User: Which surface of the target does this antibody Fv cover? The target is the putative catalytic core domain of a MazG NTP pyrophosphohydrolase from the Parcubacteria group.

Target: MTLEEFQKFIDEQDAFFRSLGKSASERERVLARTVKLSEELGELCDEVLASQGFQRAGKMETRDQNGLGDEFADVAIVTFLLAKSMNVDIMAALDRKVKKIKEKHNKQLESGSVA

Starting design: VH: EVQLVESGGGLVQPGGSLRLSCATSGYIESIHSIHWVRQAPGKGLEWVASIKISSDSTNYNQRFKGRFTISLDKSKRTAYLQMNSLRAEDTAVYYCASEALFALVYWGQGTLVTVSS VL: DIQMTQSPSSLSASVGDRVTITCRASQSLLGFLRIRLHWYQQKPGKAPKVLISYVNRLRSGVPSRFSGSGSGTDFTLTISSLQPEDFATYYCQHYFSRRATFGQGTKVEIK

Modelled complex:
Amino acid sequence: MTLEEFQKFIDEQDAFFRSLGKSASERERVLARTVKLSEELGELCDEVLASQGFQRAGKMETRDQNGLGDEFADVAIVTFLLAKSMNVDIMAALDRKVKKIKEKHNKQLESGSVA
Amino acid sequence: EVQLVESGGGLVQPGGSLRLSCATSGYIESIHSIHWVRQAPGKGLEWVASIKISSDSTNYNQRFKGRFTISLDKSKRTAYLQMNSLRAEDTAVYYCASEALFALVYWGQGTLVTVSS
Amino acid sequence: DIQMTQSPSSLSASVGDRVTITCRASQSLLGFLRIRLHWYQQKPGKAPKVLISYVNRLRSGVPSRFSGSGSGTDFTLTISSLQPEDFATYYCQHYFSRRATFGQGTKVEIK
């Protein structure tokens, strides 16, 4: 799946949620997605803790029922939905941030090589 | 406000089957998951199963050994609990519930299932 | 699986008494950010109602006489001055990985 296809899916999911027959304001939708992100992140953390033996919750077949990968994906999907509601171009933000990180790393290597 | 309404309870003979429904409404976008919780007469609360709305991922109390199946019809905003091979000890009020930030905040009124000869 | 054990199973107390209910987990409860240990009140013929979430966070509209505390395996619900409307059964509940484990309940009867 390409990033373009993923963004199209996000647009479709956004439209689907808006079509559920509720007259929610944009403010209410931002709050709902903020809560949803917190819930998805918390669930991902639970699954990580369980998979690494930090907390007993019974054995779960992650591949057969709800795979750990699905929990990571849920966090990503809701992050992009929330960004869309906030009118944030998340791909542009990622591009800018990655460039900043790379520049900082290169400067640290240059400084270390002289000392 | 989020509302949950159970239906489908009733009298059934041991070994029989019954399907409970949990109709949901009143949420802005979606709820995180639906849980079934039961309470036998004079007894405490017992968690049965849950289903995550976004993925249909399910979790079960292993005490029921695959006799119970939770499922979801998103178009009807309804979750189901299919109960098979029913026993007298399955007699209980069955609640559906949903969490907000991992606390079970929303509850239905419950539906009574009586398993008796 | 984690088991939650409440003590006492029942109690009888007078209006104005301080009441303490304990909940013990079979293993130390972890939360990546917060421990998901909640307290519920259930009155006869009604569905349960959340009183306290995340060990000690009082839900909106719940009287300040209710409080919660604890960590690790041991958690406590306290009613500082029992009122007639507090006649109910109280449950602790741990939430983890979309599983909700309840204690067996503590019935509080008002003399």

Expert: It covers an acidic helical face, including Glu39, Glu40, Glu43 and Asp46, flanked by Phe17 and Leu20 on one side and a loop around Gln55 on the other. All structures and outcomes here are computed, with each effect reflecting how a model rates the predicted interface rather than a measurement. Binder residues are marked VH or VL and numbered sequentially along each chain; unmarked residues are the target's.

User: What does VL p.Leu30Arg/p.Asn56Ser do? VL Leu30 lies against Phe54 and Gln55, while VL Asn56 has no lasting contact.

Expert: The predicted effect is neutral, so the starting design stays. VL Arg30 keeps a backbone hydrogen bond to Gln55 but loses the packing, and VL Ser56 stays clear. That backbone bond may matter more than the side chain.

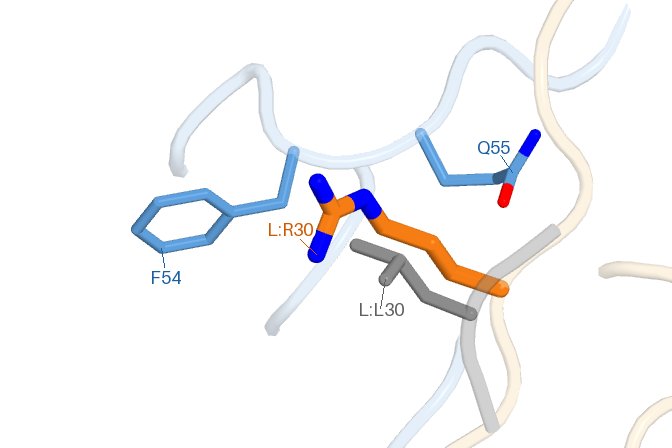
VL p.Leu30Arg beside Phe54 and Gln55, with the old side chain gray, the new one orange and target residues blue. Throughout, dashed lines are the polar contacts of just the one model drawn; the description keeps to bonds found in a majority of the models.

User: And VH p.Glu29Asp with VL p.Phe96Glu/p.Arg98Phe? VH Glu29 pairs with Arg33, VL Phe96 nestles among Asp46, Leu49, Ala50, Gln55 and Ala57, and VL Arg98 pairs with Glu43.

Expert: This is predicted to weaken binding greatly, and no reliable binding arrangement emerges. Adding an acid and removing a base probably suits this acidic face poorly, though no change is tested alone.

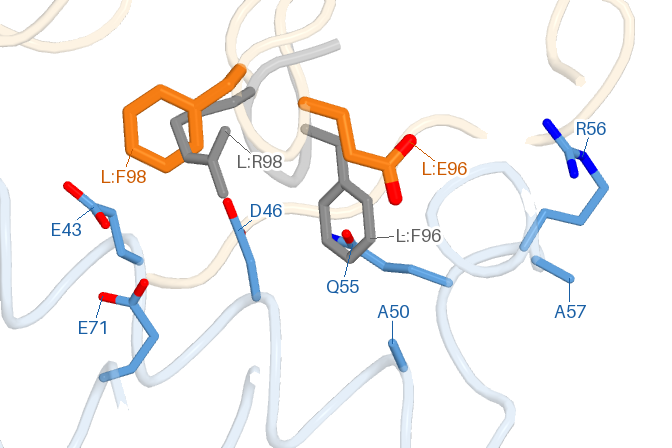
VL p.Phe96Glu/p.Arg98Phe near Glu43, Asp46 and Gln55.

User: What about VH p.Glu29Tyr/p.Ser30Gln with VL p.Arg36Thr? Besides the VH Glu29 salt bridge, VL Arg36 bonds to Asp46 and the Gly42 backbone; VH Ser30 is free.

Expert: The predicted effect is negative. VH Tyr29 rests against Phe17, Arg33 and Lys36, but VH Gln30 and VL Thr36 hold nothing. Losing two salt bridges likely outweighs the packing.

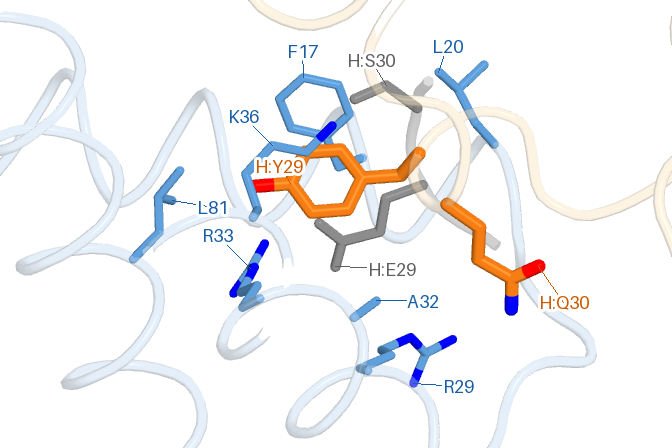
VH p.Glu29Tyr/p.Ser30Gln near Phe17, Arg33 and Lys36.

User: How does VL p.Phe32Glu/p.Ser97Ala/p.Arg99Tyr fare? In that order, the old residues touch Cys45, hydrogen-bond to Asp46 and Glu47, and graze Ala57 and Met60.

Expert: Predicted binding holds level. VL Glu32 meets Gln55 instead, VL Tyr99 meets Gly58, and VL Ala97 keeps only the backbone bond to Asp46. The Glu47 bond seems dispensable.

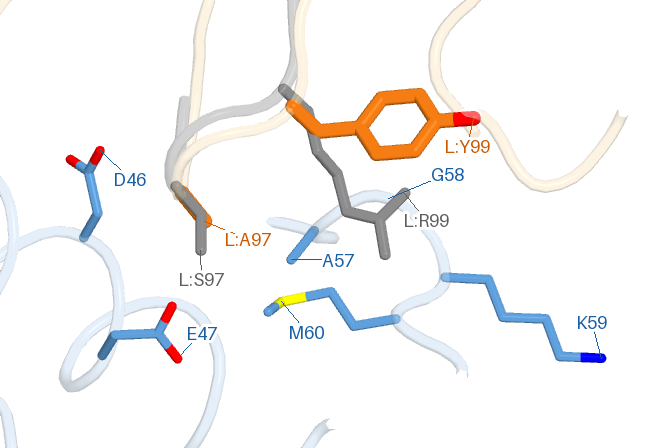
VL p.Ser97Ala/p.Arg99Tyr near Asp46, Glu47 and Gly58.

User: And VH p.Tyr27Val/p.Ala100Glu/p.Leu101Phe? VH Tyr27 has no steady partner, VH Ala100 brushes Glu39, and VH Leu101 touches Val35 while its backbone bonds to Glu39.

Expert: The variant is predicted to weaken binding. VH Phe101 retains Val35 but loses the Glu39 bond, VH Val27 skims Ala24, and VH Glu100 finds no partner. The lost bond or an extra acid near Glu39 could be responsible.

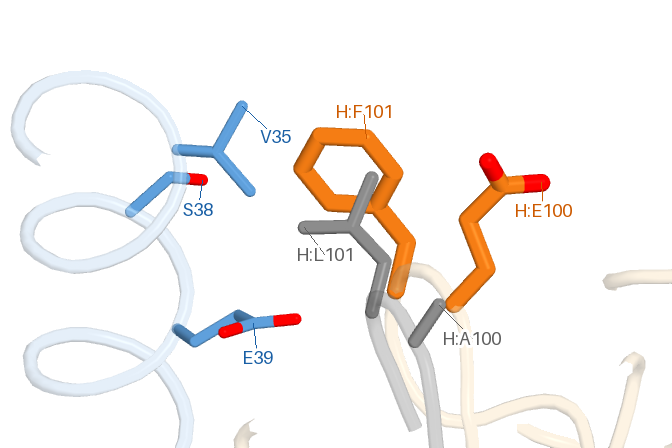
VH p.Ala100Glu/p.Leu101Phe beside Val35 and Glu39.

User: What of VH p.Ser30Tyr with VL p.Phe32Tyr, replacing an unengaged serine and a ring against Cys45?

Expert: The prediction shows no real change. VL Tyr32 preserves the Cys45 contact and VH Tyr30 reaches Ala32, but VH Glu29 stops packing against Arg33, so gains and losses may cancel.

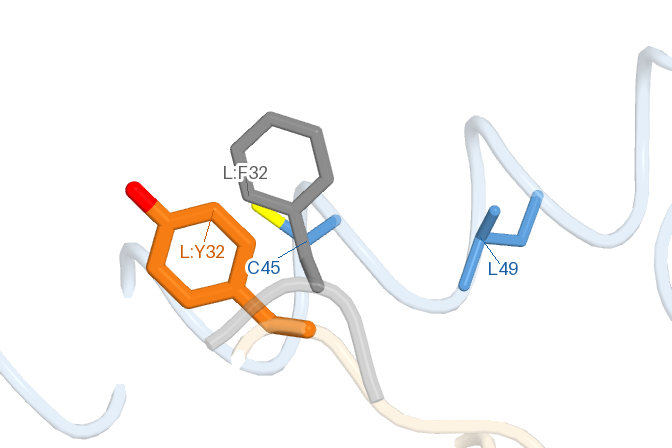
VL p.Phe32Tyr beside Cys45 and Leu49.

User: What about VH p.Ile28Leu with VL p.Leu30Arg? VH Ile28 makes no stable contact, and VL Leu30 sits against Phe54 and Gln55.

Expert: The predicted effect is positive, making this the best design so far, and both changes carry forward. VH Leu28 grazes Leu20, while VL Arg30 lies along Phe54 and keeps the Gln55 backbone bond. The arginine was neutral with another partner, which hints at VH Leu28 or the combination, but the contacts explain little.

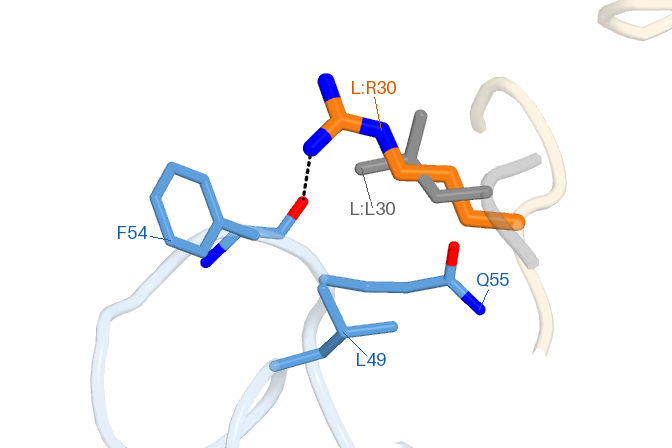
VL p.Leu30Arg near Leu49, Phe54 and Gln55.

User: And VH p.Ser54Leu alone? The serine only brushes Gln13, Phe17 and Glu40.

Expert: It is predicted to strengthen binding and joins the best design so far. VH Leu54 settles against Asp74 and Val78, probably burying nonpolar surface that serine is too short to reach.

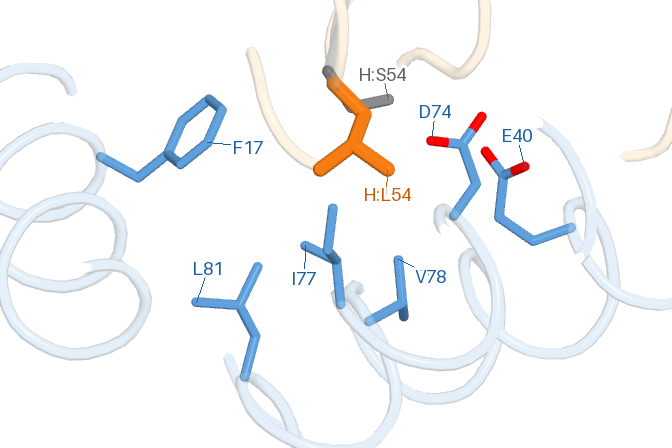
VH p.Ser54Leu among Phe17, Glu40, Asp74 and Val78.

User: What about VH p.Leu54Met/p.Asn59Tyr with VL p.Arg99Met? VH Leu54 has those contacts, VH Asn59 has none, and VL Arg99 now leans on Met60.

Expert: The predicted effect is negligible. VH Met54 keeps both partners, VH Tyr59 meets Met60 and VL Met99 meets Gly58, while VH Lys52 loses its Glu71 salt bridge. Either nonpolar side chain seems to fit VH 54.

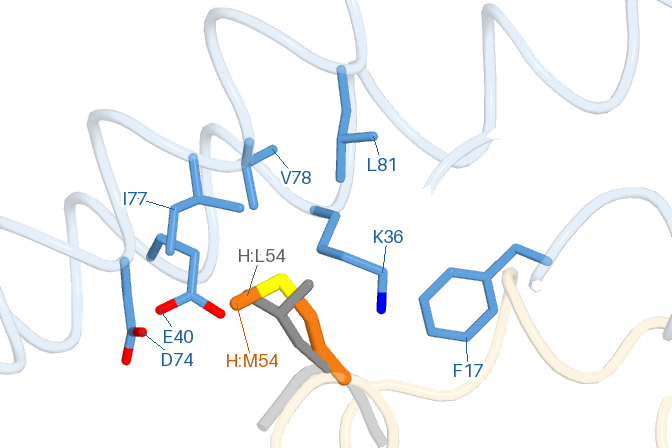
VH p.Leu54Met near Asp74 and Val78.

User: And VH p.Leu28Arg with VL p.Arg98Val/p.Arg99Gln? The old residues respectively skim Leu20, press on Glu43 and rest on Met60.

Expert: Here the predicted effect is negative. VH Arg28 gains a salt bridge to Glu28, and VL Gln99 keeps Met60. However, VL Val98 leaves Glu43, and VH Tyr27 loses contacts it had acquired with Ala24 and Arg29. Either loss could explain the result.

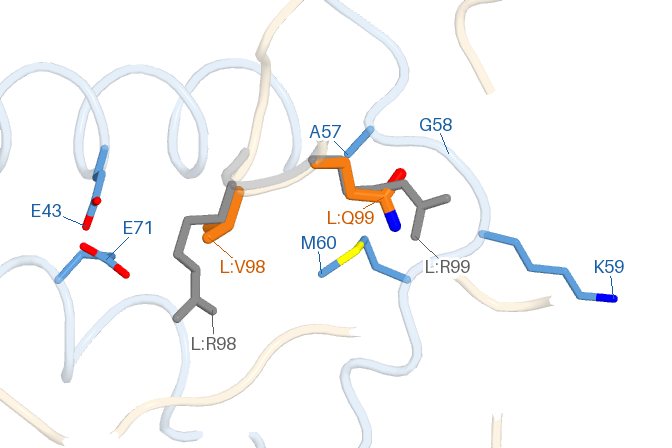
VL p.Arg98Val/p.Arg99Gln near Glu43 and Met60.

User: How about VH p.Ile53Phe with VL p.Gly31Thr? VH Ile53 lightly touches Phe17, as VL Gly31 does Asp46 and Leu49.

Expert: The pair is predicted to weaken binding. VH Phe53 lies against Phe17 and Leu20, and VL Thr31 grazes Leu49, but VH Leu54 loses Val78. The ring may displace its neighbour, or the VL loop may need glycine's flexibility.

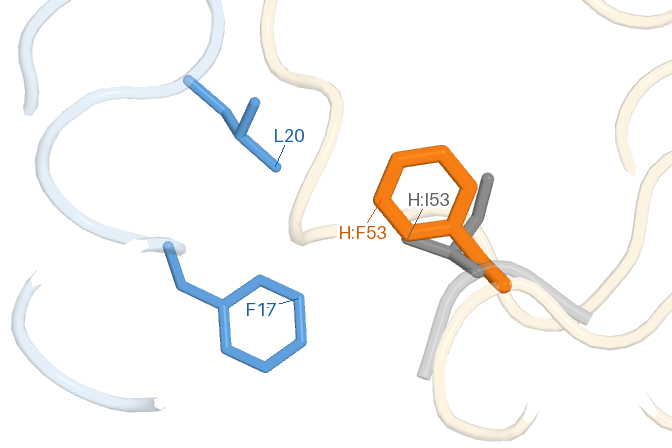
VH p.Ile53Phe beside Phe17 and Leu20.

User: What of VH p.Lys52His with VL p.Phe96Tyr/p.Arg98Ile? VH Lys52 bridges Glu40, Glu43, Glu71 and Asp74; VL Phe96 contacts Asp46, Leu49, Gln55 and Ala57; VL Arg98 meets Glu43.

Expert: The predicted effect is strongly negative. VH His52 manages only a hydrogen bond to Glu40, VL Tyr96 retains only Asp46, and VL Ile98 stays against Glu43 without a charge. Histidine, shorter and mostly neutral, probably cannot satisfy the acid cluster, although the other changes may contribute.

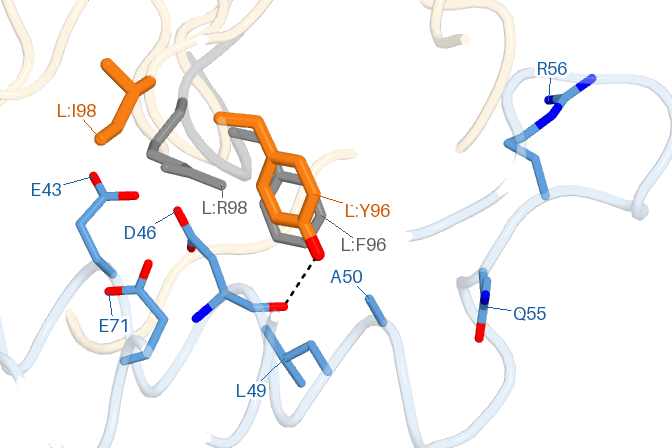
VL p.Phe96Tyr/p.Arg98Ile near Glu43, Asp46 and Leu49.

User: And VL p.Ser28Gly/p.Arg30Asn? VL Ser28 brushes Gln55, and VL Arg30 has its Phe54 contact and Gln55 bond.

Expert: Predicted binding hardly moves. Both new residues bond to Gln55 through their backbones, and VL Asn30 also bonds to the Phe54 backbone, perhaps compensating for lost packing.

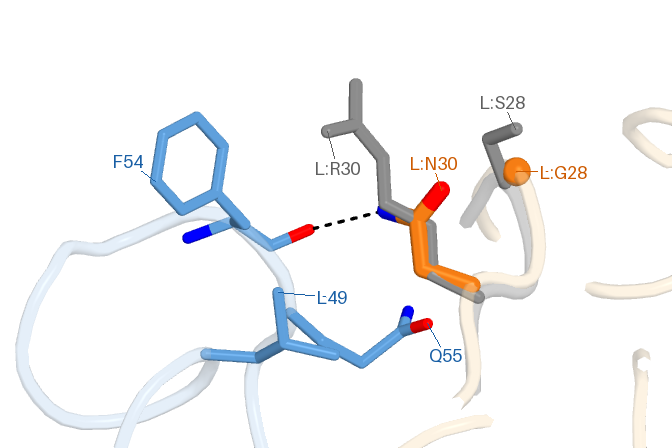
VL p.Ser28Gly/p.Arg30Asn beside Phe54 and Gln55.

User: What about VL p.Arg30Phe/p.Phe32Gln? VL Arg30 is as before, and VL Phe32 now covers Leu41, Gly42 and Cys45.

Expert: These changes are predicted to weaken binding. VL Phe30 keeps the Gln55 bond and lies against Phe54, but VL Gln32 retains only Cys45, and VL Phe96 loses Leu49. Reduced nonpolar contact is plausible, yet glutamate at VL 32 was tolerated earlier, so the cause is uncertain.

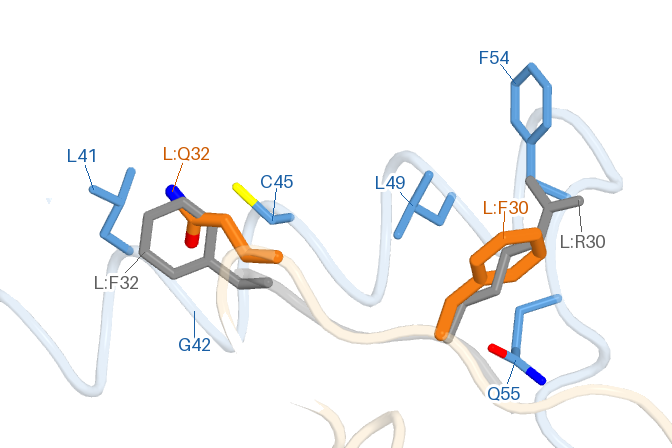
VL p.Arg30Phe/p.Phe32Gln near Leu41, Cys45 and Phe54.

User: And VL p.Ser97Arg alone, where serine bonds to Asp46 and Glu47?

Expert: The predicted effect is neutral. VL Arg97 keeps the backbone bond, forms a salt bridge with Glu47 and touches Ala50 and Ala57. The charge pair may only repay the cost of desolvating and ordering a long side chain.

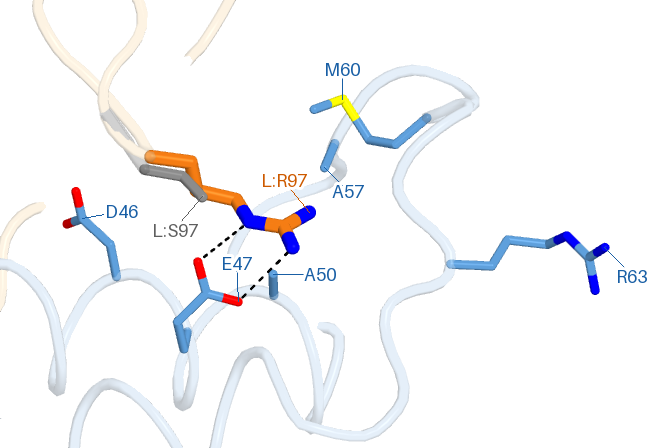
VL p.Ser97Arg near Asp46, Glu47 and Ala50.

User: What about VL p.Arg30Ser/p.Arg57Thr/p.Ser97Ala? VL Arg30 holds Phe54 and Gln55, VL Ser97 holds Asp46 and Glu47, and VL Arg57 is unengaged.

Expert: No appreciable shift is predicted. VL Ser30 and VL Ala97 keep their backbone bonds, the serine adds a side-chain bond to Gln55, and VL Thr57 stays clear. Backbone contacts again appear sufficient.

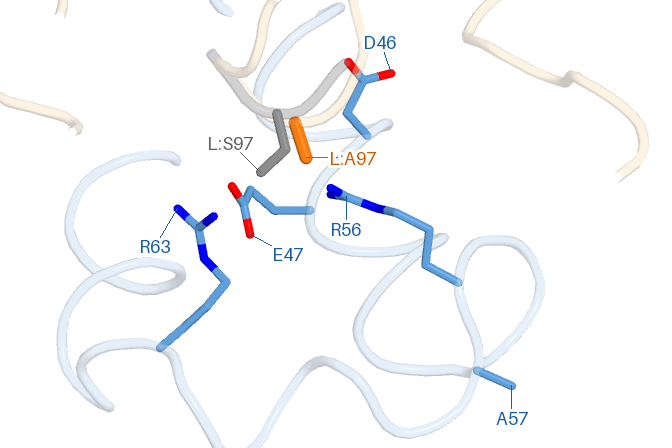
VL p.Ser97Ala beside Asp46 and Glu47.

User: And VH p.Ala100Lys with VL p.Leu33Gly/p.Tyr95Asn? VH Ala100 skims Glu39, VL Tyr95 skims Glu43, and VL Leu33 has no steady contact.

Expert: This variant is predicted to strengthen binding, and all three changes are kept. VH Lys100 only grazes Val35 and Glu39, VL Asn95 brushes Asp46, and VL Gly33 touches nothing steadily. Elsewhere, VH Lys74 reaches Leu20. Added positive charge or altered loop shape may help, but direct contacts do not explain the gain.

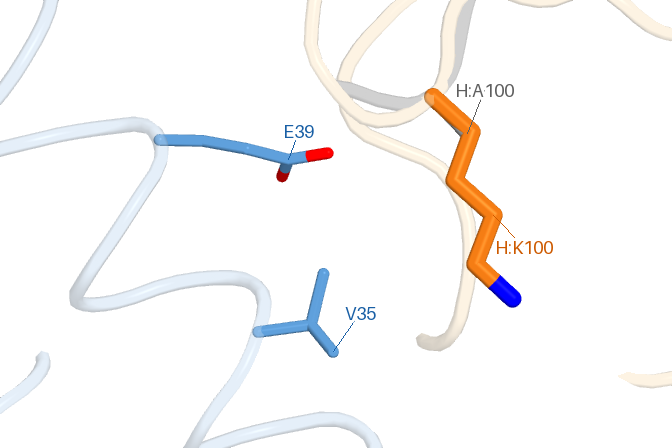
VH p.Ala100Lys near Val35 and Glu39.

User: Which design is best overall?

Expert: That one, which carries VH p.Ile28Leu/p.Ser54Leu/p.Ala100Lys and VL p.Leu30Arg/p.Leu33Gly/p.Tyr95Asn. Its interface is confidently modelled, and its predicted binding is far stronger than the starting design's.

Final design: VH: EVQLVESGGGLVQPGGSLRLSCATSGYLESIHSIHWVRQAPGKGLEWVASIKILSDSTNYNQRFKGRFTISLDKSKRTAYLQMNSLRAEDTAVYYCASEKLFALVYWGQGTLVTVSS VL: DIQMTQSPSSLSASVGDRVTITCRASQSLRGFGRIRLHWYQQKPGKAPKVLISYVNRLRSGVPSRFSGSGSGTDFTLTISSLQPEDFATYYCQHNFSRRATFGQGTKVEIK

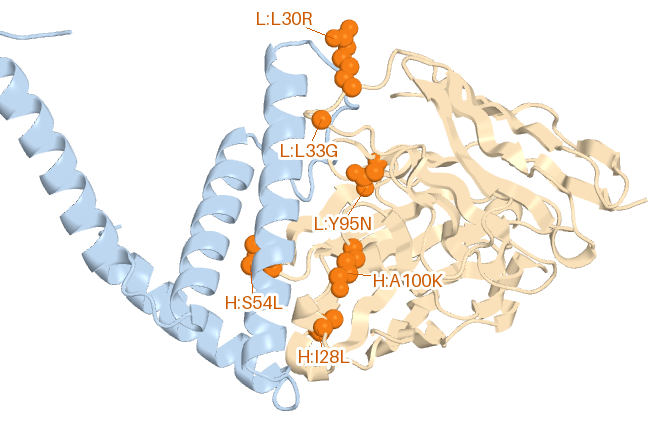
The final complex, with the target pale blue, the binder pale orange and the changed side chains as orange spheres.

User: So what does this target want from a binder?

Expert: The predictions favor positive side chains at the acidic centre: VH Lys52 among Glu40, Glu43, Glu71 and Asp74, VL Arg36 at Asp46, and VL Arg98 by Glu43. VH Glu29 supplies the opposite charge for Arg33. Around them, the predictions favor nonpolar packing from VL Phe96 near Leu49, VH Leu101 at Val35, and leucine or methionine at VH 54 against Val78. VH p.Ser54Leu is the only gain traced to a single change.

VL 30 and VL 97 keep their backbone bonds with varied side chains and offer more freedom. The predictions argue against removing the central charges, replacing VL Phe96, or placing acids at VL 96 or VH 100, though each of those was tested only alongside other changes. An extra salt bridge or aromatic contact does not by itself ensure stronger predicted binding.